Client: The target is a class II aldolase/adducin N-terminal domain-containing protein from a Nitrospinota bacterium.

Target sequence: MKSESAIRKDIVEVCKRIHTKGWISSTDGNVSVRLPRNRILITPTGIHKGFMNERDLIIIDMDGKLVSGKLKPSSEVALHLECYNERPDINAVVHAHPTMSVAFSLAGIKLAKCMLPEVVFTLGSIPTADYAPPASSEAPKSIKKYIKDFDAIILERHGSVTVGGDVFLAYNTLERMEHVAEITYHARQLGNITPLSQQQIEQLQAIGDAKGWPKRKLLQDNCNDCNACGKHSPERNSCSAAEVPAPVGKPATGNSLTATIAEEILQELKRAS

Starting binder: GFEDDLDPDLIEMLREQLIRAFGHVMSERDLSRFFDRLVERQIEEFRERGLTDPNEFNYHLFRGINEAEERYNQ

The two are predicted to dock like this:
């Protein structure tokens, strides 16, 4: 376990990286880490995160009330608390304004799973949550249907939320999401995008299972609404990601502690009925 | 051992998750007792595999409950 002092250094470093990448402007963005005893270490409002000191960080409780520190909590505390309330498996939340990911949300273009294998392996799908006014009580509601299943969420017209077991993992997820957005943007400019087929996606999932990587949920993409590859329109009515591939050989059975737990629960429920 | 590094507040959140998911099927008391057995078994599984990360433990438990709920409701 890292000390609070070490965690403070990590948050400052992540904020510096986000600034250096251009994924915050001015005092935008906020980063938090879960501490023991239901406490959250979080960035304050009104401070440029790229130049913040460790002592500027504050501690709040799960009701968002100040426990320690001299500055005001982030105006978006509720967004972070929603993540922590829904996800006992994470210890960090990163909210930033990655330019390319946000641009896709303005254009009504989904950031689709079918573009790159690394998305399938490390993120699954990257949902875009419906618009909610920033810093409002609606912002945590907009992520509620996705936060249970996804580590990266685009906030329409606003920014992103990424989560992880530590603040560098949450930051790395932001990096991956924005990288995918940048590659997709460039591919759309070149034209003639060929998405991964359903069969290729299933093969990638089987590889991840065989390697024991975390299982990732995939949203059922509606190609009529997706527009990621630029080939879908009302006039075209086609998308290769929606193809049902021919069955391949039996997929390899991977190691899954998650699946063993799920089976054990289901067996207990059967005994109770 | 690694079990001393498990955050009891997070373990309680996982217990509450199980109860929320299945409290309509089994009593909260029975689910809570089952959850204790489930945690004990998963601690043993982690020891047998040489796994030591509390975050990975919480991840598998969280995802396992979610998967069970998804499958139960199909």
């Amino acid at each position: 376990m890292k000390s609070e002092s070490a965690i403070r250094k990590d948050i400052v470093e992540v904020c510096k990286r986000i600034h250096t990448k251009g994924w915050i402007s001015s005092t935008d963005g906020n980063v938090s880490v879960r501490l023991p005893r239901n406490r959250i270490l979080i960035t304050p409002t009104g401070i440029h995160k790229g130049f913040m000191n460790e002592r500027d960080l504050i501690i709040i409780d799960m009701d968002g009330k100040l426990v320690s520190g001299k500055l005001k909590p982030s105006s978006e505390v509720a967004l972070h608390l929603e993540c922590y309330n829904e996800r006992p498996d994470i210890n960090a939340v990163v909210h930033a304004h990655p330019t390319m990911s946000v641009a896709f949300s303005l254009a009504g273009i989904k950031l689709a799973k079918c573009m790159l294998p690394e998305v399938v392996f490390t993120l699954g799908s990257i949902p875009t949550a419906d618009y909610a006014p920033p810093a409002s009580s609606e912002a945590p509601k907009s992520i509620k249907k996705y936060i249970k299943d996804f580590d990266a969420i685009i906030l329409e017209r606003h920014g992103s939320v990424t989560v992880g077991g530590d603040v560098f993992l949450a930051y790395n997820t932001l990096e991956r999401m924005e990288h995918v957005a940048e590659i997709t943007y460039h591919a759309r400019q070149l034209g003639n995008i060929t998405p991964l087929s359903q069969q290729q996606i299933e093969q990638l999932q089987a590889i991840g299972d065989a390697k024991g990587w975390p299982k990732r949920k995939l949203l059922q993409d509606n190609c009529n609404d997706c527009n990621a590859c630029g080939k879908h329109s009302p006039e075209r009515n086609s998308c290769s990601a929606a193809e049902v591939p021919a069955p391949v050989g039996k997929p390899a059975t991977g190691n899954s502690l998650t699946a063993t737990i799920a089976e054990e629960i289901l067996q207990e429920l059967k005994r109770a009925s | 051992g690694f079990e001393d590094d498990l955050d009891p507040d997070l373990i309680e959140m996982l217990r509450e998750q199980l109860i929320r998911a299945f409290g309509h099927v089994m009593s909260e008391r029975d689910l809570s007792r089952f959850f204790d057995r489930l945690v004990e078994r998963q601690i043993e599984e982690f020891r047998e595999r040489g796994l030591t990360d509390p975050n990975e433990f919480n991840y598998h438990l969280f995802r396992g409950i979610n998967e069970a709920e998804e499958r139960y409701n199909q």

Consultant: All structures and binding changes here are computed predictions, not laboratory measurements.

Client: What does M13Y/L51E/H60F/F62Y do to the binder? Met13 and Phe62 flank target Pro88, Leu51 grazes target Leu257, and His60 hydrogen-bonds to target Thr258.

Consultant: It comes out far behind the starting design, our reference, with no reliable predicted pose. Phenylalanine cannot make His60's hydrogen bond, which may contribute.

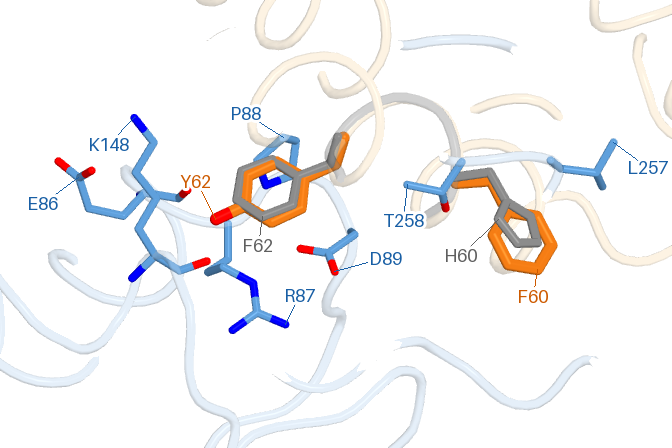
F62Y and H60F overlaid on the earlier pose near target Pro88 and Thr258, with old side chains gray, new ones orange and target residues blue. Dashes in these pictures mark polar contacts in a single prediction; only those that persist from model to model count as bonds in the text.

Client: And F34H/Y59H/I65V/E67Q? Phe34 and Ile65 touch target Ile265, Tyr59 bonds to target Lys215's backbone, and Glu67 meets target Ala262.

Consultant: The prediction puts it far behind. His59 bonds to target Asp89 instead, and His34 loses Ile265, perhaps leaving that hydrophobic surface poorly covered.

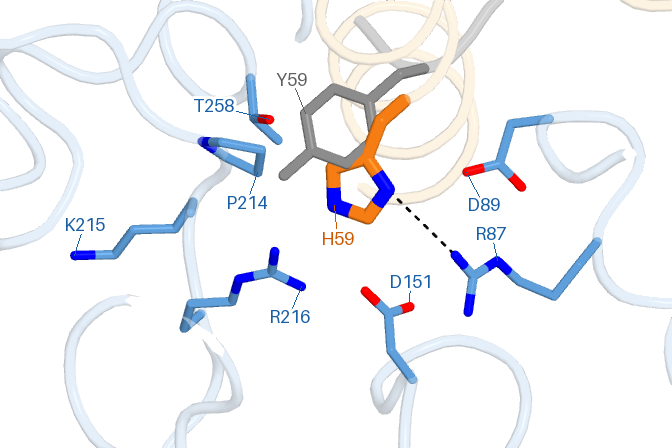
Y59H near target Asp89, Pro214 and Lys215.

Client: In L18I/F22Q/R37Y/R63S, Leu18 and Phe22 start against target Ile265, Arg37 pairs with target Glu268, and Arg63 bonds to target Lys148's backbone.

Consultant: This variant falls far behind, without a dependable pose. Giving up an aromatic contact and both arginines together may be too much.

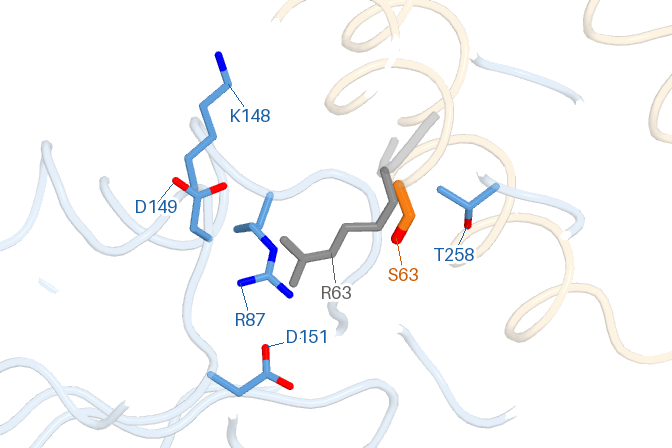
R63S overlaid on the earlier pose near target Lys148 and Asp149.

Client: What about Y59E/R63Y? Tyr59 rests on target Asp89 and Pro214, Arg63 on target Asp149 and Thr258.

Consultant: It comes out behind in the prediction. The binder shifts, leaving both new residues near target Lys250. The original pair probably helps hold the pose.

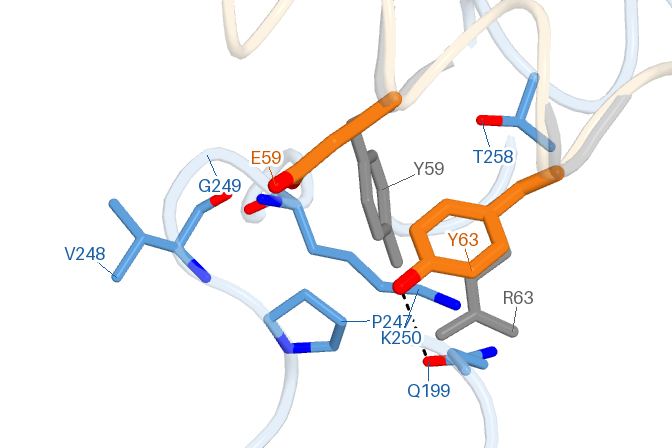
Y59E and R63Y near target Lys250, with the old binder overlaid on the new pose.

Client: N66H changes an asparagine that only brushes target Lys148 and Asp149.

Consultant: That comes out ahead in the prediction and becomes the reference. His66 lies against Lys148 and hydrogen-bonds to Asp149. Its larger polar ring seems to bridge a gap that asparagine left open.

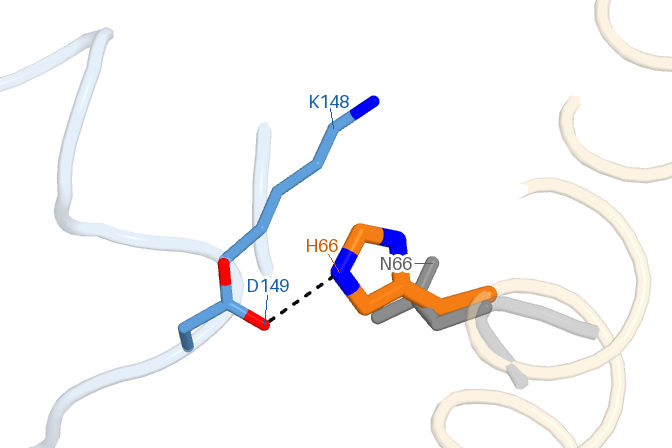
N66H beside target Lys148 and Asp149.

Client: How does M13P/F62Y/H66G/E70D fare? Met13 and Phe62 touch target Pro88, His66 has those new contacts, and Glu70 pairs with target Lys217.

Consultant: Far behind in the prediction. The binder moves, and none of the four keeps a stable contact. Proline and glycine both tend to destabilize helices, a plausible cause.

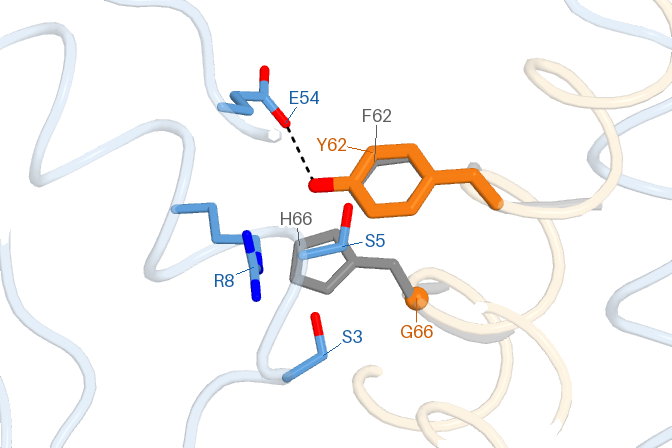
F62Y and H66G near target Ser3, Ser5 and Arg8, with the old binder overlaid on the new pose.

Client: Consider Q17L/F34A/E70Y/Y72M. Gln17 skims target Pro88, Phe34 covers target Ile265, Glu70 pairs with target Lys217, and Tyr72 touches target Leu266 and Leu269.

Consultant: The prediction leaves it far behind. Met72 keeps both leucine contacts, but Ala34 misses Ile265 and Tyr70 loses the salt bridge. Either loss could matter.

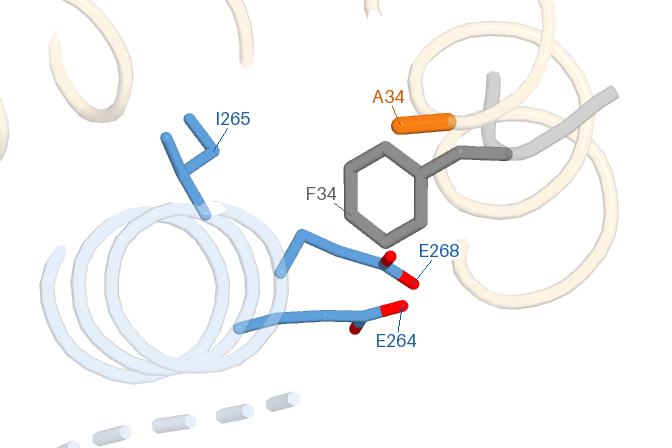
F34A beside target Ile265 and Glu268.

Client: And D7A/L51M/G64W/E70Y? Asp7, Leu51 and Gly64 lightly touch target Pro36, Leu257 and Ile261 respectively, while Glu70 has its salt bridge.

Consultant: It lands far behind, with no trustworthy pose. Gly64 faces the target's helix closely, so tryptophan may not fit.

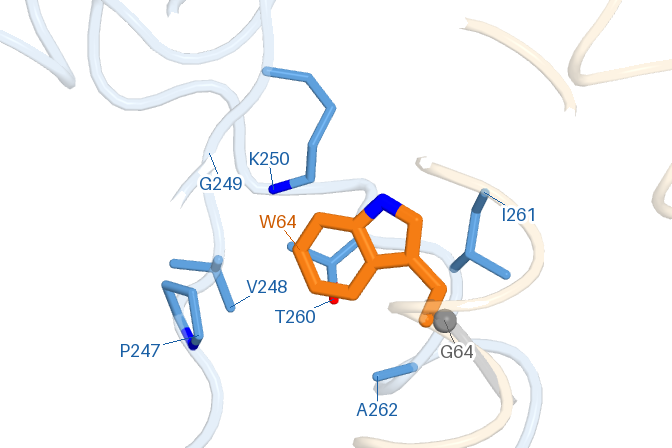
G64W near target Thr260, Ile261 and Ala262.

Client: D5E lengthens a loop residue that just reaches target Met1.

Consultant: It comes out level in the prediction, so the reference stays. Glu5 makes no lasting contact, suggesting a peripheral position.

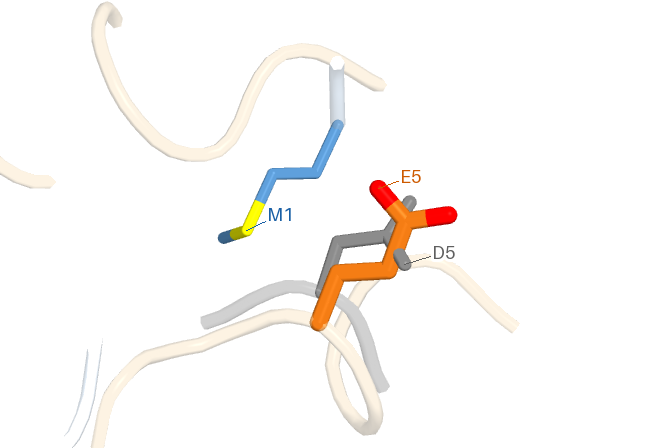
D5E near target Met1.

Client: What of L61K/R71P? Leu61 sits on target Ile261, and Arg71 touches target Leu266 and pairs with target Glu263.

Consultant: This one is far behind, and its pose is uncertain. A charge at a hydrophobic contact and a proline within a helix are both plausible causes.

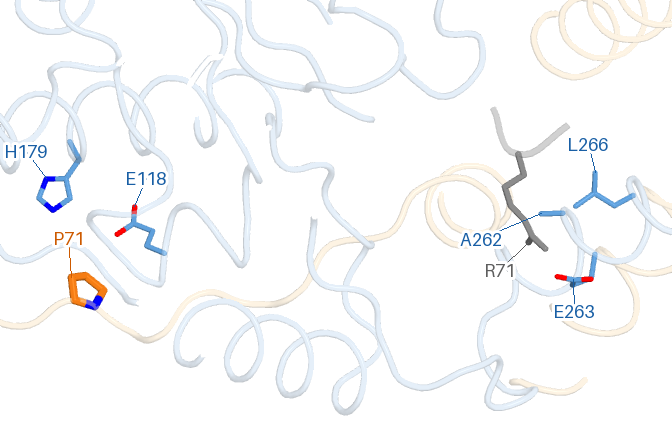
R71P overlaid on the earlier pose near target Glu263 and Leu266.

Client: With R37I/L51F, the old arginine pairs with target Glu268 and the leucine grazes target Leu257.

Consultant: The variant comes out behind in the prediction. Phe51 settles against Leu257, but Ile37 has no stable contact. The lost salt bridge may outweigh the added packing.

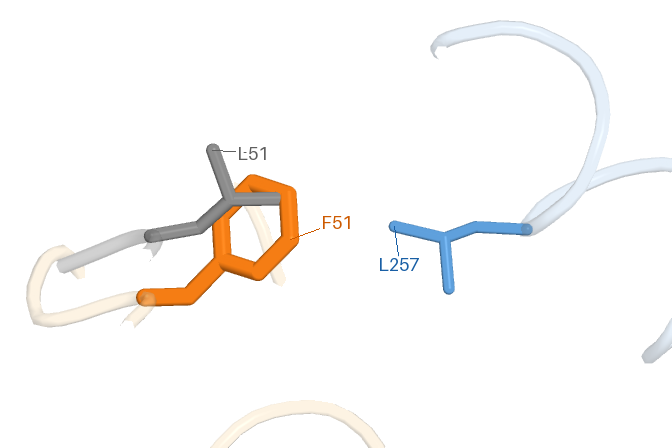
L51F beside target Leu257.

Client: How about L10T/N58S? Leu10 leans on target Arg34, Asn58 on target Asp89.

Consultant: The prediction puts it ahead, making it the reference. Ser58 keeps Asp89, while Thr10 only skims target Pro88, Asp89 and Asn91. Binder Met13 now meets Arg34, and binder Gln17 meets Pro88. Smaller side chains may let the binder reseat, though neither substitution is isolated.

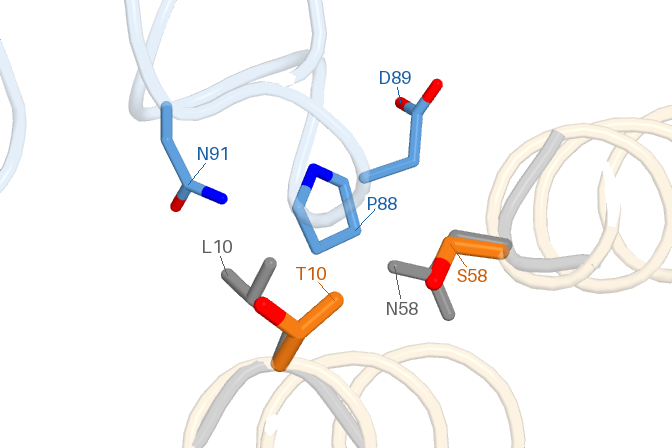
L10T and N58S near target Pro88, Asp89 and Asn91, with the old binder overlaid on the new pose.

Client: Take T10R/H60Y/F62Y/G64A. Thr10 skims target Pro88 and Phe62 covers it, His60 bonds to target Thr258, and Gly64 grazes target Ile261.

Consultant: It falls behind in the prediction, although Arg10 and Tyr62 add hydrogen bonds. Arg10 sits near the like-charged target Arg34, and Tyr60 loses Thr258. Ala64 meets Ile261 while binder Leu38 and Gln42 lose it, which hints at crowding.

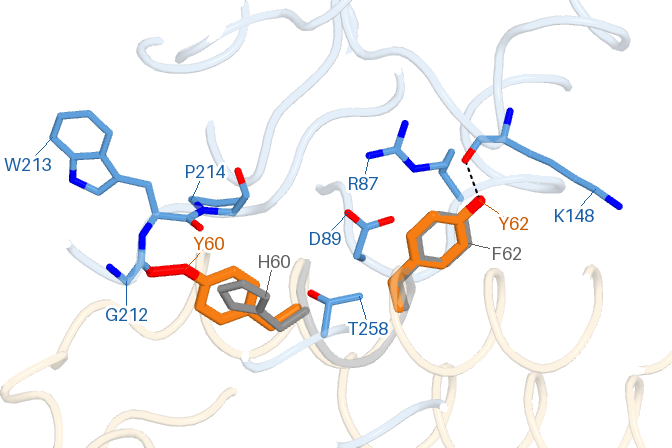
H60Y and F62Y near target Asp89, Lys148, Gly212 and Thr258.

Client: And M13N alone? Met13 spans target Arg34 and Pro88.

Consultant: That comes out behind in the prediction. Asn13 retains only Pro88, so methionine's long nonpolar chain probably helps by reaching Arg34.

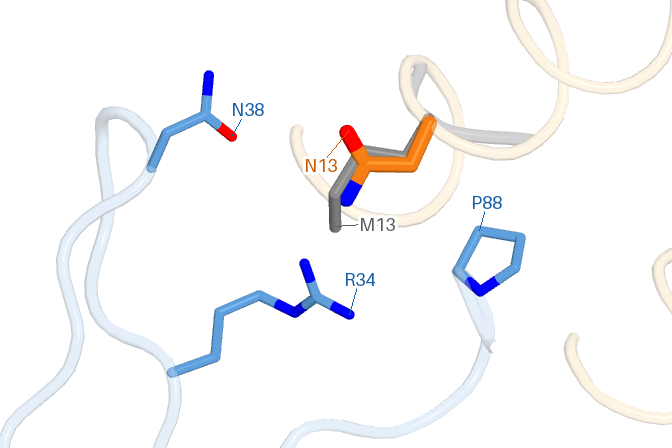
M13N near target Arg34 and Pro88.

Client: What happens with E56G/S58N/F62Y/R71E? Glu56 touches target Pro214, Ser58 target Asp89, and Phe62 target Arg87 through Asp89 plus Lys148. Arg71 pairs with target Glu263.

Consultant: It comes out ahead in the prediction and is the new reference. Tyr62 keeps the ring's contacts and hydrogen-bonds to Lys148's backbone, while binder Thr10 bonds to target Asn91. Gly56 and Asn58 make little contact, and Glu71 keeps target Leu266 without the salt bridge. The new bonds may help, but F62Y also appears in variants that fall behind, so it cannot take sole credit.

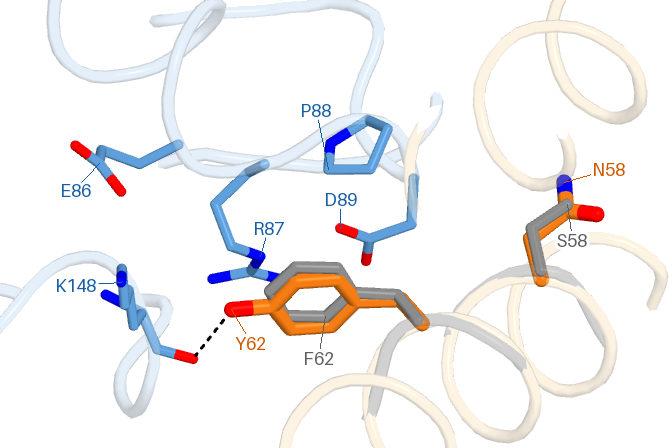
F62Y and S58N near target Pro88, Asp89 and Lys148.

Client: In F34Y/R49M, Phe34 starts on target Ile265 and Glu268. Arg49 touches target Leu257 and bonds to target Asn255's backbone.

Consultant: The prediction is about even, and the reference stands. Tyr34 keeps both contacts and Met49 keeps Leu257, so preserved packing may matter more than that hydrogen bond.

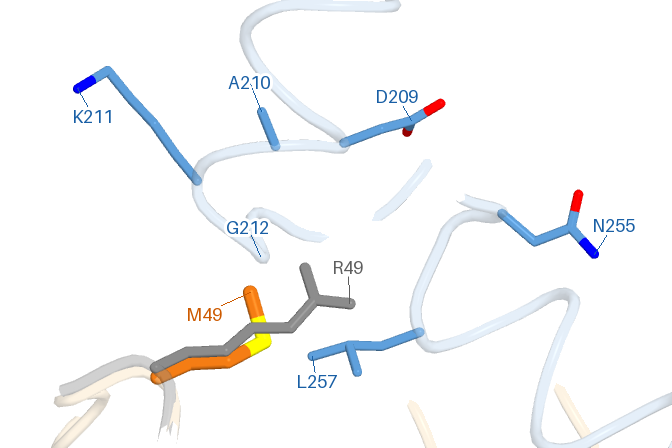
R49M near target Asn255 and Leu257.

Client: Which design is best overall?

Consultant: The one carrying L10T/E56G/F62Y/N66H/R71E, with Asn58 restored. It comes out far ahead of the start, with a confidently predicted interface.

Final binder: GFEDDLDPDTIEMLREQLIRAFGHVMSERDLSRFFDRLVERQIEEFRERGLTDPNGFNYHLYRGIHEAEEEYNQ

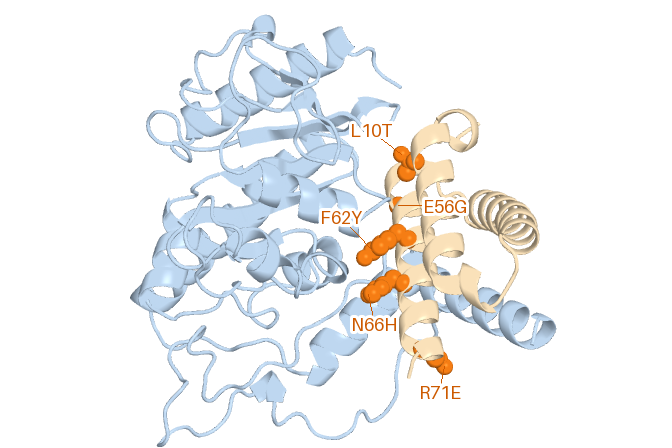
The final complex, with the target pale blue, the binder pale orange and side chains that differ from the start as orange spheres.

Client: So what does this target want from a binder?

Consultant: The predictions favor hydrophobic cover for the target's helix from Leu257 to Leu269, supplied by binder Leu18, Phe22, Leu38, Ile65, Tyr72 and an aromatic ring at 34. Binder Arg37 and Arg41 pair with that helix's Glu268 and Glu264.

Around the target's Arg34 and Pro88, they favor a long nonpolar side chain at binder position 13 and a ring at 62. Binder Tyr59, His60, Arg63 and His66 suit the polar sites around target Lys215, Thr258, Lys148 and Asp149. Only His66 and Met13 are supported by single substitutions; the rest is inferred from contacts and combined changes.

With the same caution, the predictions argue against helical prolines, a charge at binder position 61, added bulk at 64 and replacing the arginines at 37 and 63.